# Nanobody replacements at a histidine-centred site on a Bacillaceae ferredoxin

A histidine on a β-strand, flanked by isoleucines, marked the site on a Bacillaceae ferredoxin against which a nanobody (VHH) was varied. All structures were computer models, and all effects on binding were predicted by scoring them, not measured.

Target sequence: MVYQIHIGGEIFSCGESVDLLKAARSHQVKIPYGCANGGCGMCKVKIQKGEYKIGLCSKGALSDEERQQGYVLACKTYPLSHLIGDLVE

Starting nanobody: QLQLVESGGGLVQAGGSMRLSCAASRNIKLDYMGWHRQAPGKQRELVAKIFRGRINYADSVKGRFTISRDNTKNTVYLQMNSLKVEDTAVYYCAAINYEYVAFYWGQGTQVTVSS

Predicted starting complex, target first:
């Protein structure tokens, strides 16, 4: 399935097996990133609506409290529906 | 089923003006309405948007393009002035209903700017 993503005012497509960061980059949508590997936390975004799954992230990069509040690392997040979210300021 | 109906594209000389319109076929809340474009060989990019009353433009069109919206008609407009050859693209209308996480796209309208 291919879903549409609206994060921080940017719209891009993302397949369910492609992480949000890779999809954003392939559509020239700017999401900050460092390592792109779940370790540094620079690709953090907040998902407001929709379903997703997340891959392995260090707790230093994405704490359990942040996960509960809807924060994810774009480089380790895969959509299961259309998503609406925001960049973290 | 909501449809976005675009109009107003065509051929124009550089330095000229053109106005695009996009109307939603149903009167539902659209938190986002905007214009994107795709030039030959390039990815689709944001041109201008209105999101919950906030307007943003791509840097390449600031000062030349104006987006506006008639909320009573769920219609968005793009006034394009001082057109350049690099503005040549297919222009797409986009809209989002936040409550249902529903994304809508128009079919696109060709804008061709000749020198």
């Amino acid at each position: 399935m291919v879903y549409q993503i609206h994060i921080g005012g940017e719209i891009f497509s993302c397949g369910e097996s492609v992480d949000l960061l890779k999809a954003a980059r392939s559509h020239q949508v700017k999401i900050p990133y460092g390592c792109a590997n779940g370790g540094c936390g620079m690709c953090k975004v907040k998902i407001q609506k929709g379903e997703y799954k997340i891959g392995l992230c260090s707790k230093g990069a994405l704490s359990d409290e942040e996960r509960q509040q809807g924060y994810v690392l774009a480089c380790k997040t895969y959509p299961l529906s259309h998503l609406i979210g925001d960049l973290v300021e | 089923q909501l449809q976005l109906v675009e109009s107003g594209g065509g051929l124009v000389q550089a330095g000229g003006s053109m106005r695009l319109s996009c109307a939603a076929s149903r009167n539902i809340k659209l938190d986002y309405m905007g214009w994107h474009r795709q030039a030959p060989g390039k990815q689709r990019e944001l041109v201008a948007k209105i999101f919950r009353g906030r307007i943003n433009y791509a840097d390449s069109v600031k000062g030349r393009f104006t987006i506006s919206r008639d909320n009573t008609k769920n219609t968005v407009y793009l006034q394009m002035n001082s057109l350049k050859v690099e503005d040549t693209a297919v222009y797409y209308c986009a809209a989002i209903n936040y409550e249902y996480v529903a994304f809508y796209w128009g079919q696109g309208t060709q804008v061709t700017v000749s020198s």

Residues were numbered sequentially along each chain, not by an antibody scheme. Each design was made from, and compared with, the best one so far, called the template.

## CDR contacts around target His6 and Ile11

The first design carried Tyr32→Trp in CDR1, where the tyrosine had rested against target His6 and Ile11. It scored far below the template and was set aside. No reliable complex emerged, so contacts could not explain the loss, although the larger ring may have fitted poorly among the starting design's other residues.

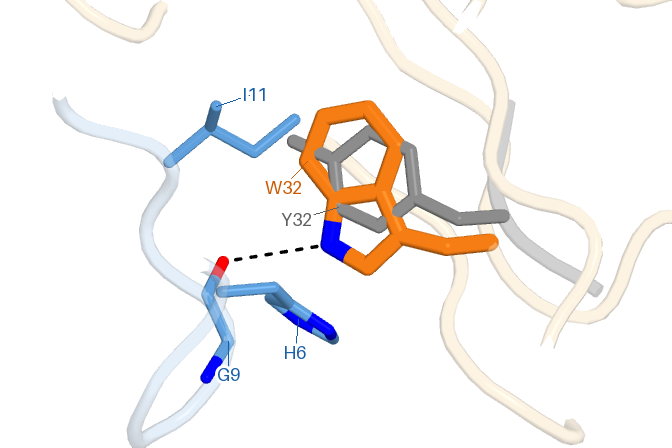
Binder Tyr32→Trp beside target His6, Gly9 and Ile11, with the old side chain in gray, the new one in orange and target residues in blue. Only one of the repeated predictions is pictured each time, with dashes for its possible hydrogen bonds; the text goes by what most predictions agree on, which may be fewer bonds.

Glu99→Ile/Phe103→His altered CDR3. Glu99 had only grazed target Lys49, whereas Phe103 had lain against target Gln4, Ile5, His6, Ile11, His82 and Ile84. Predicted affinity decreased sharply, and the binder could not be placed with confidence. A smaller, more polar ring probably suited this isoleucine-rich patch poorly, but the two replacements were not separated.

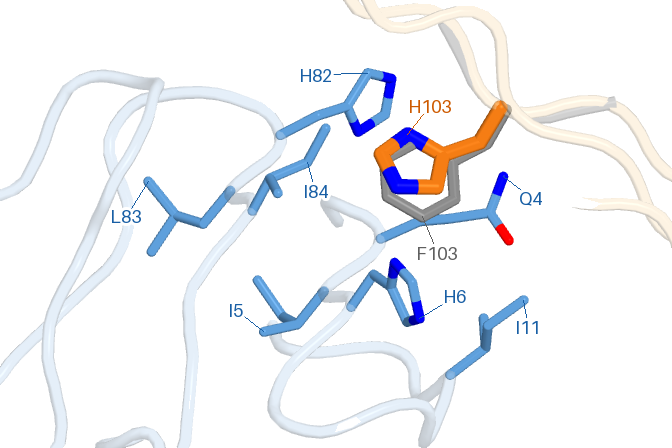
Binder Phe103→His, overlaid on the template's pose, among target Gln4, Ile5, His6, Ile11, His82, Leu83 and Ile84.

In CDR2, Phe51→Glu replaced a ring that had leaned on target His6. This design ranked higher and became the template. Glu51 kept that contact and added a hydrogen bond to the histidine, while binder Lys49 lost its hydrogen bond to the backbone of target Gly9. A polar side chain seemed to suit this spot beside the imidazole better than a hydrophobic one.

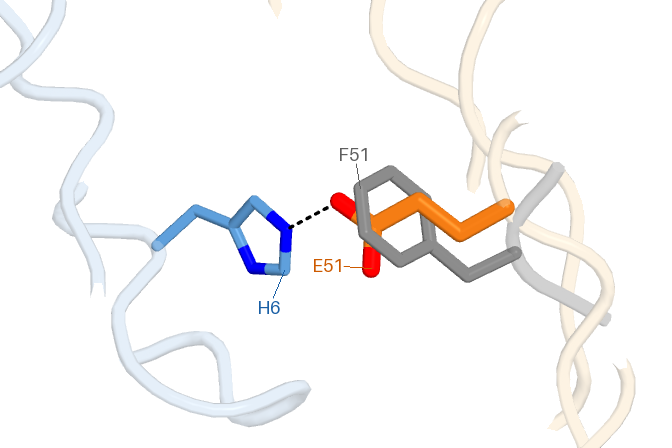
Binder Phe51→Glu next to target His6.

## CDR3 beside target Ile84

Ile96→Pro changed a CDR3 residue that had touched target His6, Ile11 and Ile84. The predicted effect was strongly negative, with no dependable binding geometry. Proline restricts the backbone and lacks an amide hydrogen, so it may have distorted the loop as well as removing hydrophobic contact.

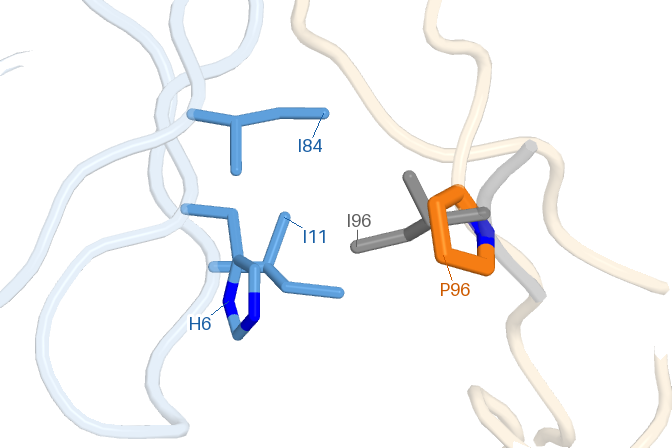
Binder Ile96→Pro, overlaid on the template's pose, with target His6, Ile11 and Ile84.

Ile96→Tyr put an aromatic ring in place of the same isoleucine and its contacts with target His6, Ile11 and Ile84. The design ranked far lower, and its placement was uncertain. Together with the proline result, this suggested a space suited to a medium-sized aliphatic side chain, and Ile96 was retained.

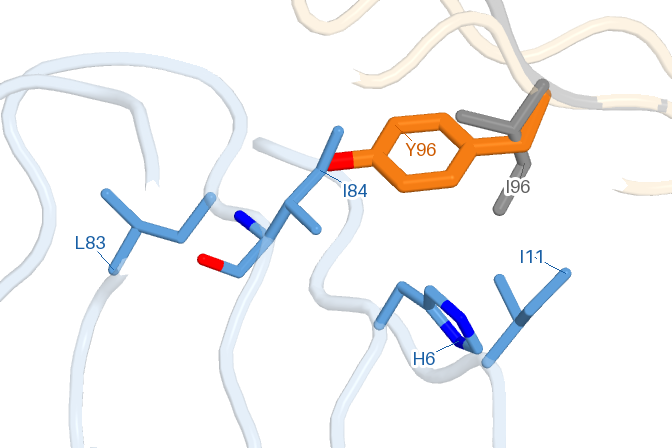
Binder Ile96→Tyr, overlaid on the template's pose, with target His6, Ile11, Leu83 and Ile84.

Further along CDR3, Tyr98→Thr removed a side chain that had contacted target His6 and Ile84 and hydrogen-bonded to the histidine. The design scored level with the template, which was kept. Thr98 reached only Ile84, but the backbone of binder Glu99 gained a hydrogen bond to target Lys49. Either that bond compensated, or the tyrosine's interactions with His6 had been worth little overall.

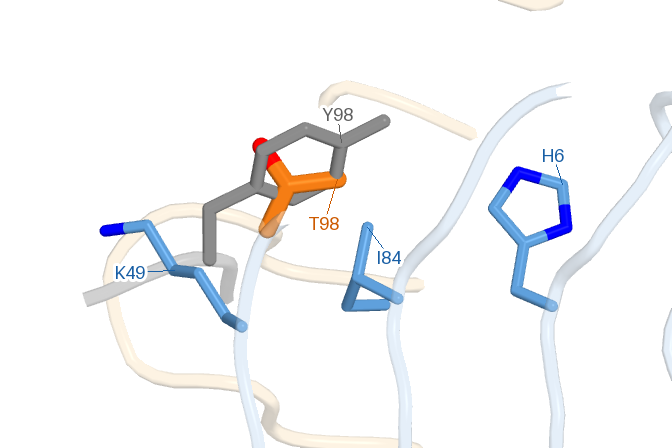
Binder Tyr98→Thr with target His6, Lys49 and Ile84.

## CDR1 and CDR2 near target His6 and Gly9

Glu51→His exchanged the carboxylate that had hydrogen-bonded to target His6 for an imidazole. Predicted affinity was essentially unchanged, and Glu51 stayed. His51 only brushed target His6 and Gly9, while binder Lys49 regained its bond to the Gly9 backbone. The glutamate's hydrogen bond thus appeared dispensable, perhaps because one polar contact could substitute for the other.

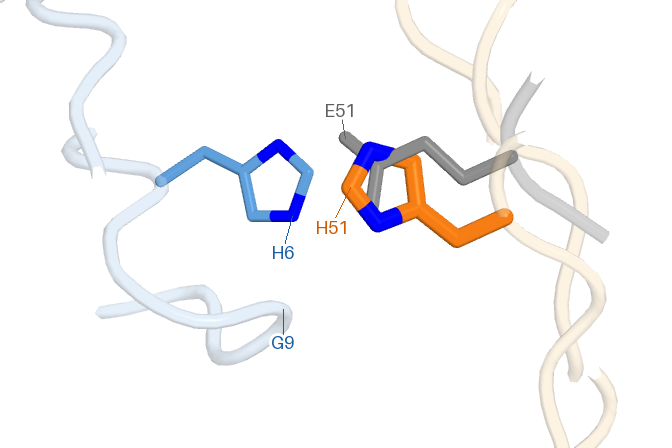
Binder Glu51→His with target His6 and Gly9.

Tyr32→Val/Glu51→Ser shortened two side chains. In the template, Tyr32 had contacted target His6 and Ile11 and hydrogen-bonded to the Gly9 backbone, and Glu51 had bonded to His6. The pair scored far below the template and gave no trustworthy complex. The shorter residues may have fallen out of reach of the target, though the share of each was unknown.

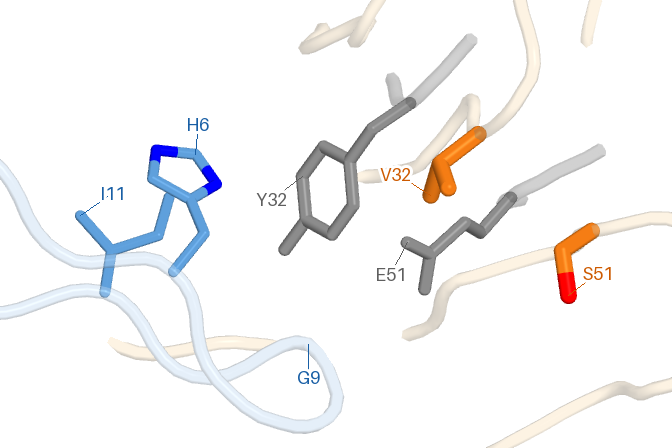
Binder Tyr32→Val/Glu51→Ser with target His6, Gly9 and Ile11.

## CDR3 along target Lys49, His82 and Ile84

Glu51→Asp/Val101→Tyr shortened the acid bonded to target His6 and enlarged a CDR3 valine that had sat against target Lys49, His82 and Ile84. A large decrease in predicted affinity followed, and the binding mode was unresolved. Crowding by the tyrosine, the shorter reach of aspartate, or both could have been responsible.

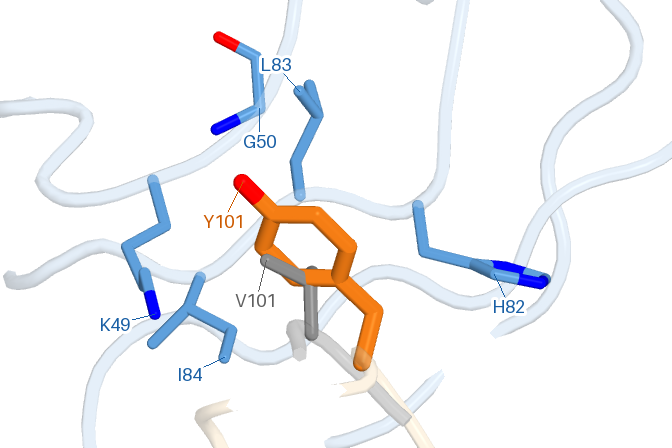
Binder Val101→Tyr with target Lys49, Gly50, His82, Leu83 and Ile84.

In Asn97→Gly/Val101→Pro, the asparagine had made only marginal contact with target Ile84, while the valine had met target Lys49, His82 and Ile84. The design ranked much lower and could not be positioned reliably. Glycine loosens a backbone and proline constrains it, so either replacement might have changed the shape of CDR3.

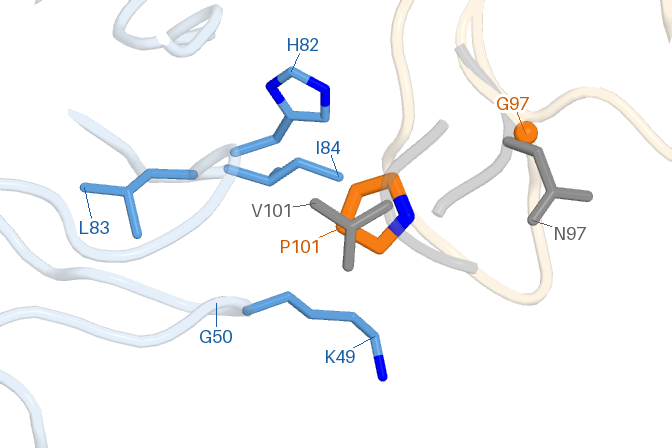
Binder Asn97→Gly/Val101→Pro, overlaid on the template's pose, with target Lys49, Gly50, His82, Leu83 and Ile84.

Tyr100→Ala trimmed a CDR3 residue that had made no persistent contact with the target. The predicted effect was neutral, and the replacement was not carried forward. Ala100 likewise stayed off the target, which probably explained the tolerance. A salt bridge appeared between binder Glu99 and target Lys49 without any evident net benefit.

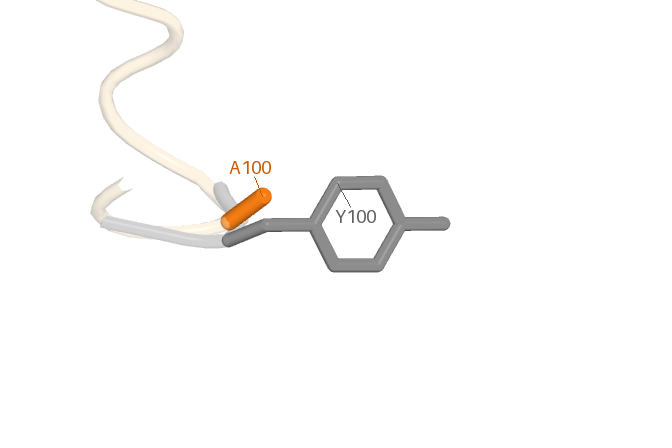
Binder Tyr100→Ala, with no target residue near enough to be drawn.

Phe103→Val kept a hydrophobic side chain but removed the ring that had spanned target Gln4, Ile5, His6, Ile11, His82 and Ile84. It scored far below the template, with no credible model of the complex. This single replacement suggested that hydrophobicity alone was insufficient and that the ring's size and flat face mattered.

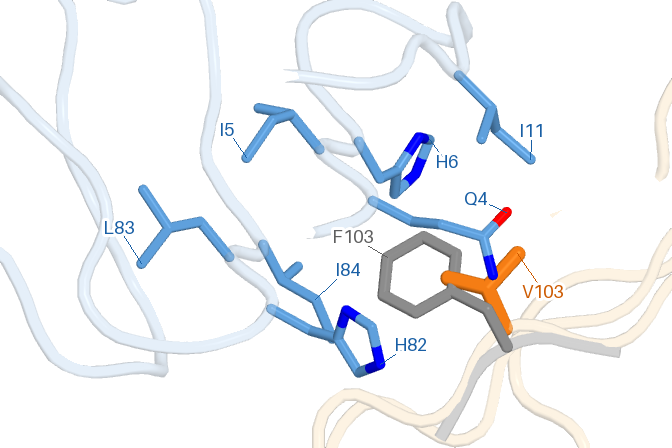
Binder Phe103→Val, overlaid on the template's pose, among target Gln4, Ile5, His6, Ile11, His82, Leu83 and Ile84.

## The aromatic positions surrounding target His6

Tyr32→Asn/Tyr98→Ile replaced two rings that had bordered target His6. Tyr32 had also reached target Gly9 and Ile11, and Tyr98 had reached target Ile84. The predicted effect was heavily negative, and the interface could not be defined. Because threonine had been tolerated at binder position 98, the change at 32 was the likelier cause, but neither replacement was tested alone.

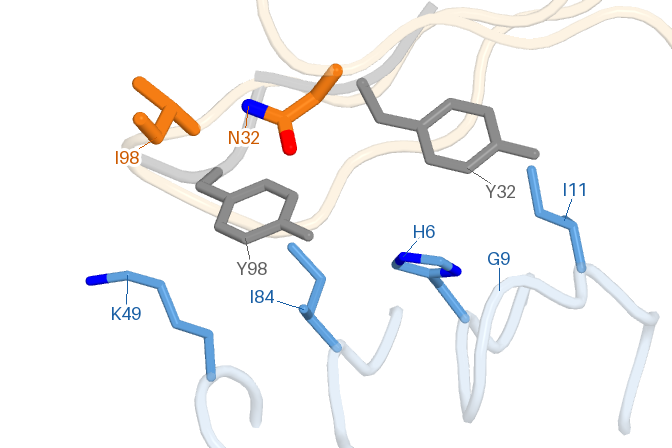
Binder Tyr32→Asn/Tyr98→Ile, overlaid on the template's pose, with target His6, Gly9, Ile11, Lys49 and Ile84.

Tyr98→Phe removed just the hydroxyl from a residue that had hydrogen-bonded to target His6 and lain against His6 and Ile84. Predicted affinity increased, and this design became the template. Phe98 kept both packing contacts without the hydrogen bond, and binder Glu51 now lay near the like-charged target Asp86. The hydroxyl may have cost more to withdraw from water than its bond repaid, while the ring supplied packing that threonine could not.

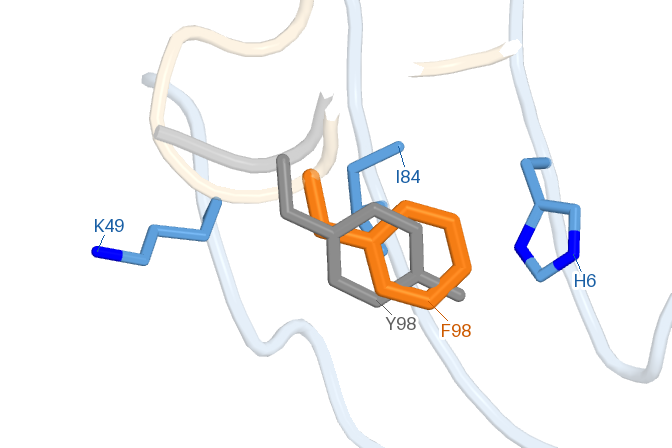
Binder Tyr98→Phe with target His6, Lys49 and Ile84.

Tyr32→Trp/Asn97→Ser was made on this template, in which Tyr32 had touched target His6 and Ile11 and Asn97 had made no lasting target contact. The design scored above the template and replaced it. Trp32 lay against Ile11 and hydrogen-bonded to the backbone of target Gly9, Ser97 made no regular contact, and binder His36 lost its contact with Ile11. Tryptophan had scored far worse in the starting design, so its value appeared to depend on context. Ser97, or the earlier Glu51 and Phe98, may have helped accommodate the indole, and neither new replacement could be credited alone.

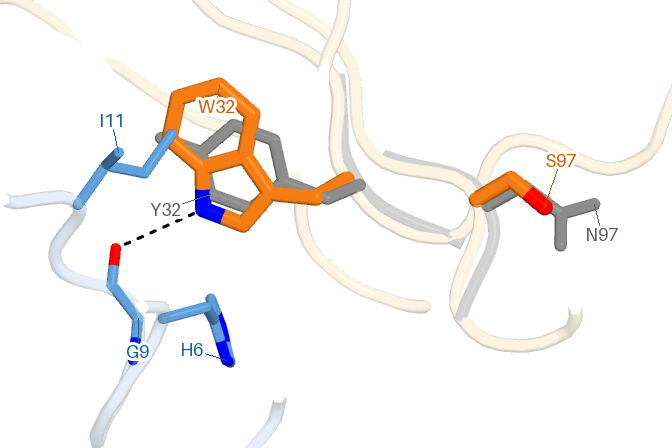
Binder Tyr32→Trp/Asn97→Ser with target His6, Gly9 and Ile11.

Val101→Ile/Phe103→Tyr slightly enlarged two CDR3 residues. Val101 had contacted target Lys49, His82 and Ile84, and Phe103 had covered target Gln4, Ile5, His6, Ile11, His82 and Ile84. The design ranked far lower and was not kept. All those contacts persisted, and Tyr103 added hydrogen bonds to the backbone of target His6 and Leu83, so the contacts did not explain the loss. Crowding at either position, or the cost of burying a hydroxyl, remained possible.

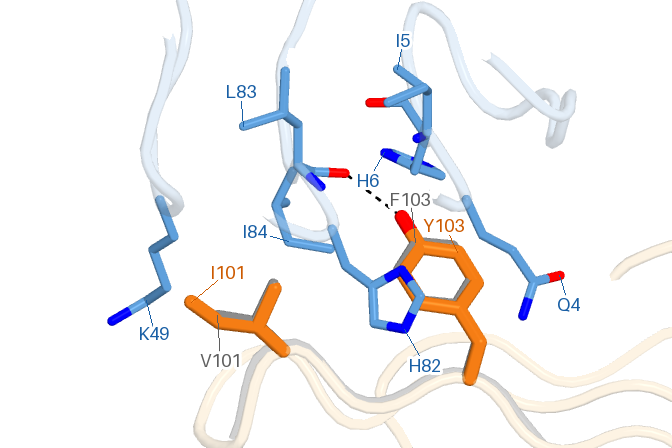
Binder Val101→Ile/Phe103→Tyr with target Gln4, Ile5, His6, Lys49, His82, Leu83 and Ile84.

## The whole interface

The best design overall carried Tyr32→Trp/Phe51→Glu/Asn97→Ser/Tyr98→Phe. It ranked far higher than the starting nanobody, and its interface was predicted with confidence. Outside the CDRs, binder Trp105 hydrogen-bonded to target Gln4 and touched target Ile11, and binder Gln43 bonded to the backbone of target Ser26.

Final nanobody: QLQLVESGGGLVQAGGSMRLSCAASRNIKLDWMGWHRQAPGKQRELVAKIERGRINYADSVKGRFTISRDNTKNTVYLQMNSLKVEDTAVYYCAAISFEYVAFYWGQGTQVTVSS

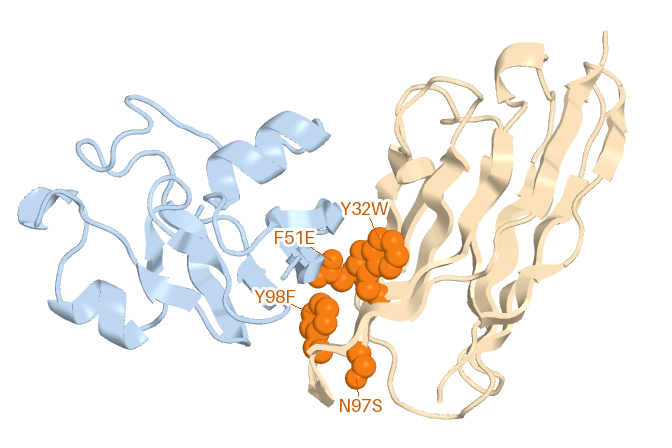
The final complex, with the target in pale blue, the binder in pale orange and side chains that differ from the start as orange spheres.

The predictions favored a closely fitted, hydrophobic CDR3 over target His6, Ile11 and Ile84. On the binder, this meant phenylalanine at 103, a medium aliphatic residue such as isoleucine at 96, and preferably phenylalanine at 98, although threonine had matched tyrosine there. Compact valine appeared to suit 101, but it was replaced only alongside other residues. Nearby, the predictions favored a polar residue such as glutamate or histidine at binder position 51 and a large aromatic at 32, with tryptophan depending on the rest of the sequence. Position 100 did not need its ring.

Designs ranked lower when they shrank binder position 32 or 103, put proline at 96 or 101, or placed a bulky tyrosine at either of those aliphatic sites. Extra hydrogen bonds and salt bridges were no dependable guide to predicted affinity, and across the hydrophobic patch the predictions favored nonpolar side chains of matching size over added polar groups.